The target is a ribonuclease P protein component from a Poribacteria bacterium.

Target sequence: MKYEKIRRGWQFEKVYKEGSKYSDDLFVLYALPNNTKEVRIGLTVTKKIGKSVQRNRIKRLIREAIRLTDGILPGNDIVVVARKSSAKLKCYQVKNSLNQLLRRAKLIET

Starting nanobody, numbered sequentially: QVQLVESGGGLVQVGGSLRLSCVVSGSISNIYAIGWYRQAPGKRREMVADIRKSGRKYYAGSVKGRFTISRDNAKKTSYLQMNNVKPEDTGVYYCRLVSSDVYWGQGTQVTVSS

The two are predicted to dock like this:
Amino acid sequence: MKYEKIRRGWQFEKVYKEGSKYSDDLFVLYALPNNTKEVRIGLTVTKKIGKSVQRNRIKRLIREAIRLTDGILPGNDIVVVARKSSAKLKCYQVKNSLNQLLRRAKLIET
Amino acid sequence: QVQLVESGGGLVQVGGSLRLSCVVSGSISNIYAIGWYRQAPGKRREMVADIRKSGRKYYAGSVKGRFTISRDNAKKTSYLQMNNVKPEDTGVYYCRLVSSDVYWGQGTQVTVSS
Repeated sequence: MKYEKIRRGWQFEKVYKEGSKYSDDLFVLYALPNNTKEVRIGLTVTKKIGKSVQRNRIKRLIREAIRLTDGILPGNDIVVVARKSSAKLKCYQVKNSLNQLLRRAKLIET
Repeated sequence: QVQLVESGGGLVQVGGSLRLSCVVSGSISNIYAIGWYRQAPGKRREMVADIRKSGRKYYAGSVKGRFTISRDNAKKTSYLQMNNVKPEDTGVYYCRLVSSDVYWGQGTQVTVSS
């Protein structure tokens, strides 16, 4: 699906402070209603997770999983935080985890 | 100009019932969702109930089985039926419409007293 990126630090901070939180062993997902018609998505993979190559791979896996997800409810800001390295995981494992968190957040129907 | 007006708030006894209404005025196309959110004193605004374009209904765990969301498309109105209310249901209730843009109402106060 198509979405906008969360780019600025204050946008991340607002979602962390005000958003609803859902987690599993791989990710924390924060969700906050916004005042636009857009779905905006931010990714947080800190240096504690791994080296630059590993962090970039994790980000790519998360983006790919989100791209393969249909029907995310518009008008929401979503931040995905990696809790541990998922660089060794296959795409379907990342997608499965993220989709379960999105369903718990009531952001997808399937 | 799209506007949402909530009504039906007020004082209600613990265990009682109250029905909130949200009337949508103006030209609306492509409704994705209409929902109810609440904000208690000192807390963040939280989702209470939501009805999607498909007609599917979602509820916060704390209200499931007690609250029912519905809509009347002819009257452009959403309802929140609140049954068996508890003190923790106290707060300002806001209607939210997700369509070509996102709209909020001004809120209606619900106070649950013992």

All structures and effects described here come from a structural model and remain unverified by experiment.

## Variant 1: Y58->L

The binder's Y58, in CDR2, rested against the target's K106. Replacing it with leucine was predicted to destabilize the complex severely. The model found no reliable binding arrangement, perhaps because leucine lacks the reach and flat surface that tyrosine offers a long lysine side chain.

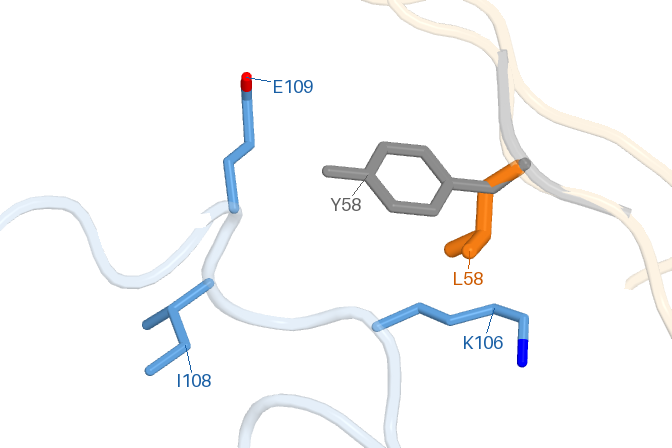
Y58->L overlaid on the earlier pose near target K106, I108 and E109, with the old side chain gray, the new one orange and target residues blue. These views use one predicted model apiece and draw its polar contacts as dashes; the description keeps to bonds found in a majority of the models.

## Variant 2: V102->L

In CDR3, V102 lay against the target's N35 and T36. Leucine here was predicted to be very harmful, leaving the binder's placement uncertain. It is longer than valine and branches farther from the backbone, which may fit poorly beside this target loop.

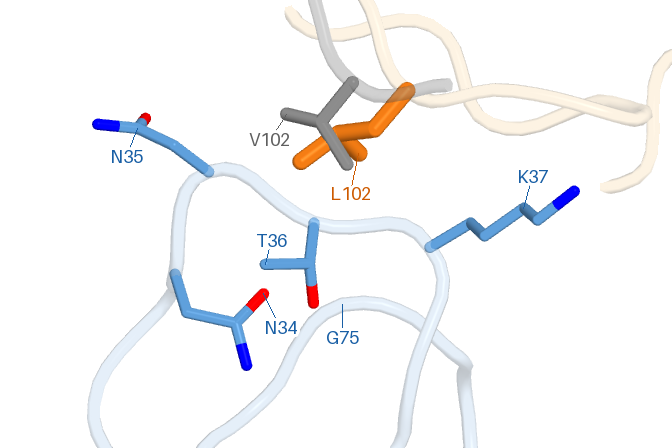
V102->L near target N35 and T36.

## Variant 3: R96->N

R96, also in CDR3, touched the target's P33 and hydrogen-bonded to the backbone of N34 and G75. Asparagine was predicted to impair binding greatly, and no convincing complex emerged. It can donate hydrogen bonds, but is probably too short to bridge these two target loops.

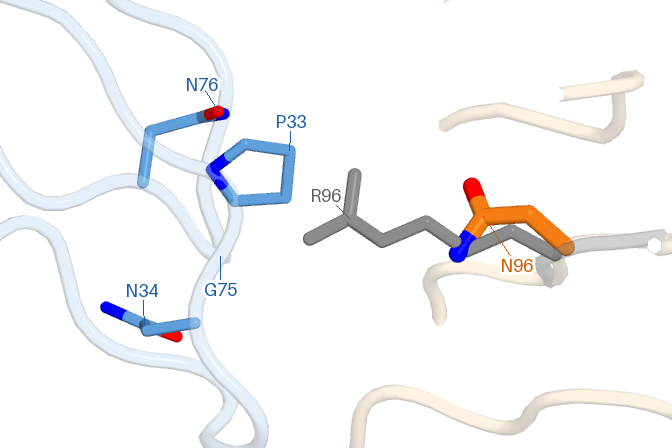
R96->N overlaid on the earlier pose near target P33, N34 and G75.

## Variant 4: V98->L

The CDR3 residue V98 made a nonpolar contact with the target's P74. Leucine was predicted to destabilize the complex strongly. With no dependable structure to inspect, one can only suspect that the space suited valine's compact shape.

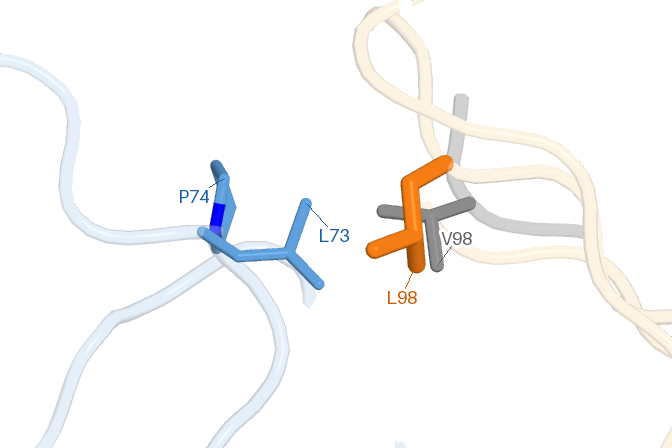
V98->L near target L73 and P74.

## Variant 5: V102->T

This substitution put threonine in place of V102, beside the target's N35 and T36. It was predicted to improve binding, and the variant became the current lead. T102 kept those contacts and added a hydrogen bond to the T36 backbone, while the binder's W104 settled against target P33. Threonine has nearly valine's shape but carries a hydroxyl, so it likely preserved the fit while better suiting a polar loop.

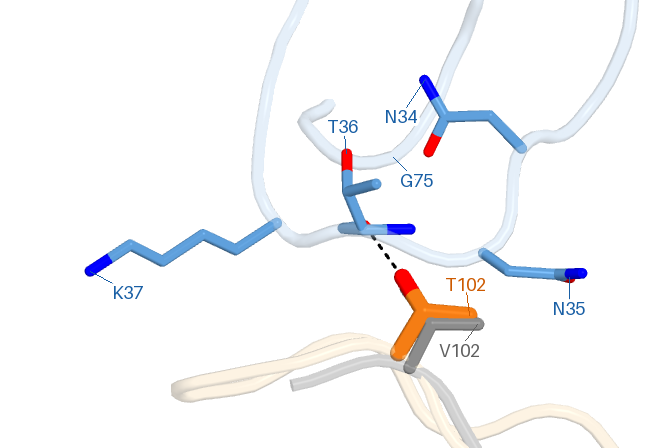
V102->T near target N34, N35 and T36.

## Variant 6: Y58->K

In the current lead, Y58 leaned on both K106 and E109 of the target. Lysine was predicted to be harmful, so tyrosine stayed. K58 touched E109 and hydrogen-bonded to the backbone of I108 and E109, but the K106 contact disappeared, as did the packing of binder T102 against target T36. The new bonds apparently could not make up for the lost ring.

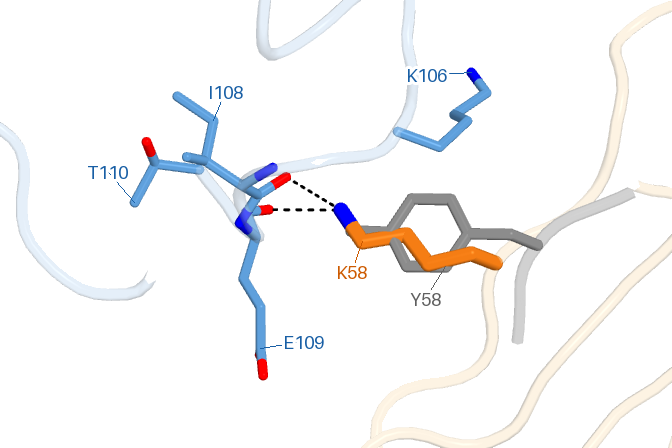
Y58->K near target K106, I108 and E109.

## Variant 7: R96->K

Lysine retained the positive charge of R96, which touched target P33 and linked the N34 and G75 backbones. The substitution was predicted to impair binding severely and gave no trustworthy arrangement. Charge alone seemed insufficient, as lysine's single amine cannot spread hydrogen bonds as widely as arginine's guanidinium group.

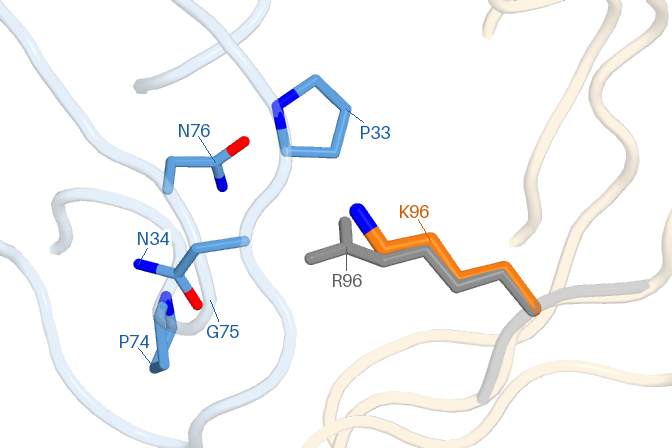
R96->K overlaid on the earlier pose near target P33, N34 and G75.

## Variant 8: T102->E

T102 nestled against the target's N35 and T36, bonding to the latter's backbone. Glutamate was predicted to be highly destabilizing, and the model could not place the binder reliably. Like leucine, it may have been too long, and its charge would be costly to bury.

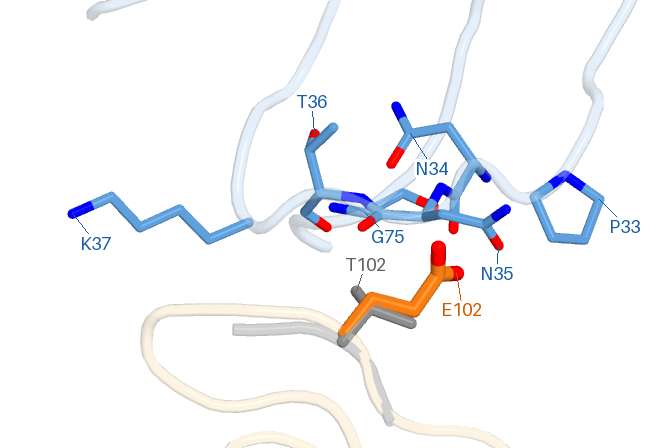
T102->E overlaid on the earlier pose near target N34, N35 and T36.

## Variant 9: R56->N

By now, R56 in CDR2 only grazed the target's E109. Asparagine was predicted to stabilize the complex, making this the current lead. N56 hydrogen-bonded to E109, and so did the binder's Y58, although T102 lost its packing against target T36. A short, neutral donor may have met the glutamate more steadily than a flexible arginine, despite arginine's complementary charge.

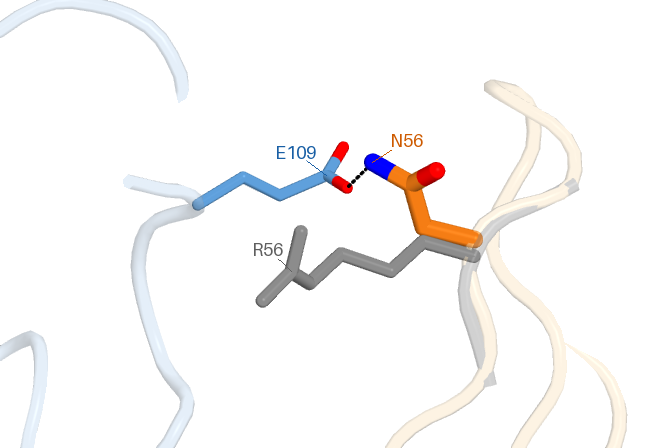
R56->N near target E109.

## Variant 10: D101->S

D101, in CDR3, had only faint contact with the target's N35, T36 and K37. Serine was predicted to be helpful and was carried forward. S101 hydrogen-bonded to the N35 backbone. Its neighbor T102 gained a bond to the target's N34 backbone and a backbone-to-backbone bond with T36. A small, uncharged residue probably let the two loops fit together more closely.

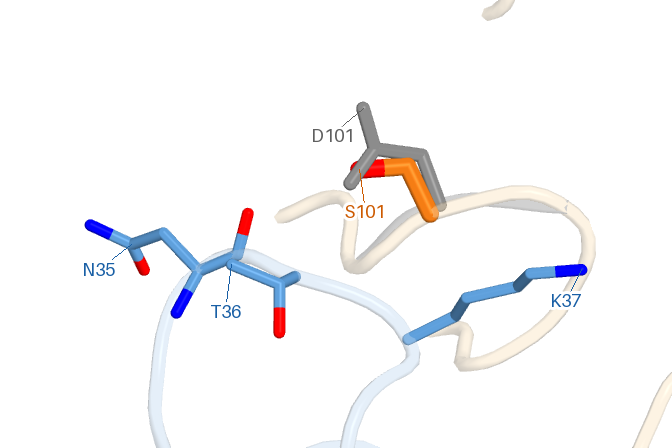
D101->S near target N35, T36 and K37.

## Variant 11: T102->H

T102 now touched target N35 and hydrogen-bonded to the backbone of N34 and T36. Histidine was predicted to be very harmful, yielding no credible complex. Leucine, glutamate and histidine differ chemically but are all larger than threonine, suggesting a size limit here.

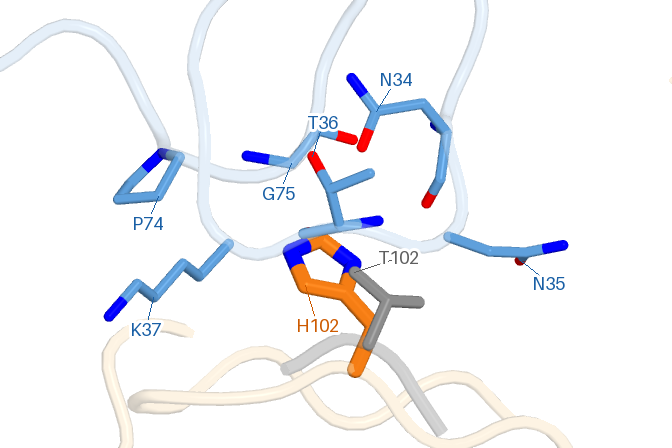
T102->H near target N34, N35 and T36.

## Variant 12: A33->F and S54->K

The binder's A33, in CDR1, scarcely reached target L73, while S54, in CDR2, hydrogen-bonded to target E109. Together, phenylalanine at 33 and lysine at 54 were predicted to improve binding, and both entered the current lead.

F33 packed against L73, whereas K54 found no lasting partner. Binder V98 gained contact with target K37, but R52 lost its contact with E109, and T102 its backbone-to-backbone bond with T36. Better coverage of the hydrophobic L73 is a plausible explanation, though neither substitution was tried alone, so neither can be given the credit.

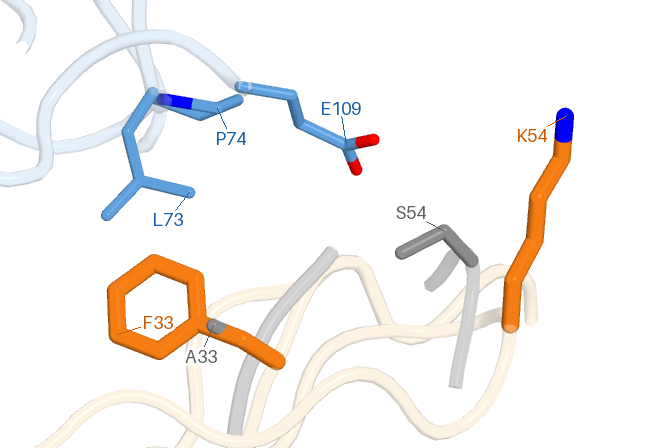
A33->F and S54->K near target L73, P74 and E109.

## Variant 13: R96->K

Lysine was tried again in the updated lead, where R96 still touched target P33 and bonded to the N34 and G75 backbones. It was once more predicted to destabilize the complex greatly, with no reliable placement. The intervening gains had apparently not eased the need for arginine.

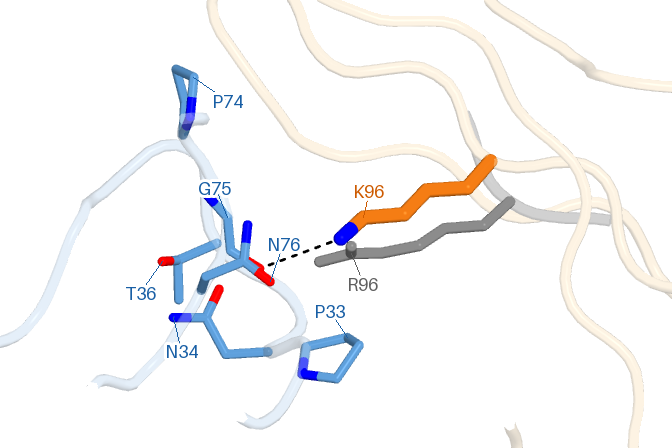
R96->K near target P33, N34 and G75.

## Variant 14: R52->Q

R52, in CDR2, lay along the target's L73 and hydrogen-bonded to the K106 backbone. Glutamine was predicted to impair binding sharply, and the binding arrangement became uncertain. Though still a donor, it may have been too short to serve both partners.

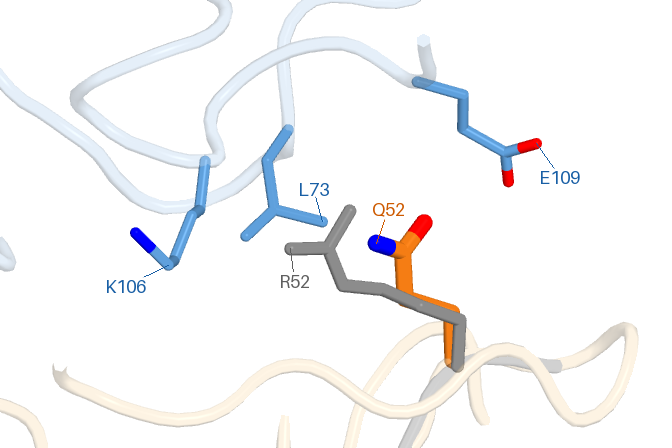
R52->Q overlaid on the earlier pose near target L73, K106 and E109.

## Variant 15: R52->L

Leucine offered a purely nonpolar replacement for R52, which spanned target L73 and the K106 backbone. This was predicted to be very harmful, again without a convincing complex. Leucine could suit L73, but its side chain cannot hydrogen-bond, so the position probably needed both arginine's length and its polar tip.

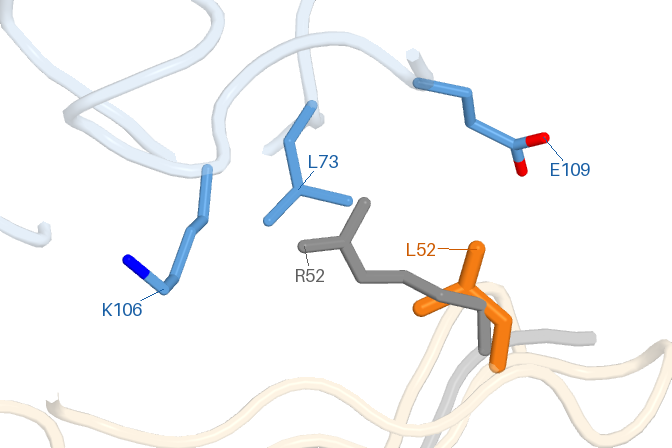
R52->L overlaid on the earlier pose near target L73, K106 and E109.

## Variant 16: Y32->F

In CDR1, Y32 sat against the target's P74. Removing its hydroxyl was predicted to be harmless but brought no clear gain, so the current lead was retained. F32 kept the P74 contact, and the binder's R44 picked up one with target G19. The ring, rather than the hydroxyl, seemed to be what mattered.

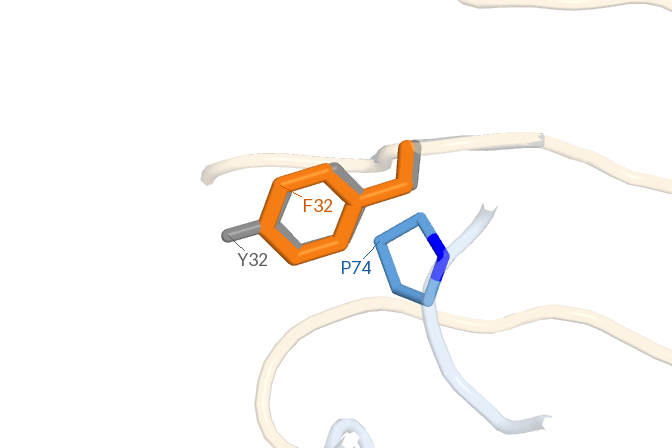
Y32->F near target P74.

## The final design

The best design combined A33->F, S54->K, R56->N, D101->S and V102->T. It was predicted to bind far better than the starting nanobody, with a confidently modelled interface.

Final sequence: QVQLVESGGGLVQVGGSLRLSCVVSGSISNIYFIGWYRQAPGKRREMVADIRKKGNKYYAGSVKGRFTISRDNAKKTSYLQMNNVKPEDTGVYYCRLVSSSTYWGQGTQVTVSS

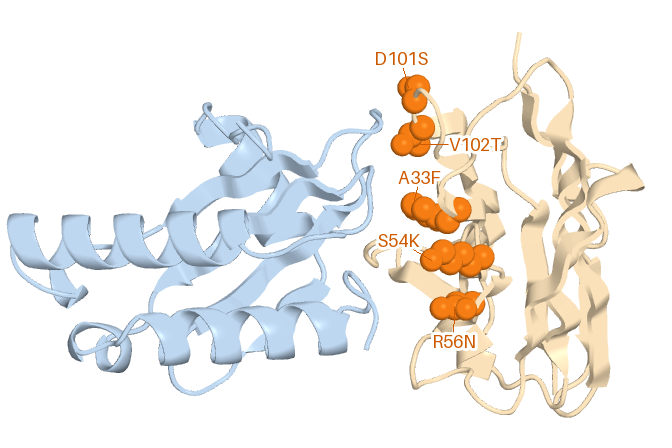
The final complex, with the target pale blue, the binder pale orange and the side chains that differ from the start as orange spheres.

## What this target wants

The predictions favored two binder arginines that combine packing with backbone hydrogen bonds: R96 against target P33, N34 and G75, and R52 against L73 and K106. Every replacement tried was strongly disfavored, even lysine at 96.

Along the target's N34 to T36 loop, they favored small hydroxyl-bearing residues, S101 and T102, with nothing bulkier at 102. The hydrophobic L73 and P74 suited an aromatic ring at binder position 32 and compact valine, rather than leucine, at 98. F33 also covered this patch, though it was tested only alongside K54.

Near target K106 and E109, the model preferred tyrosine at 58 and a short donor, asparagine, at 56. A positive charge at either position was less favorable, despite the nearby glutamate. The framework residues Y37, R44, M47 and W104 also touched the target but were never varied, so their preferences remain unknown.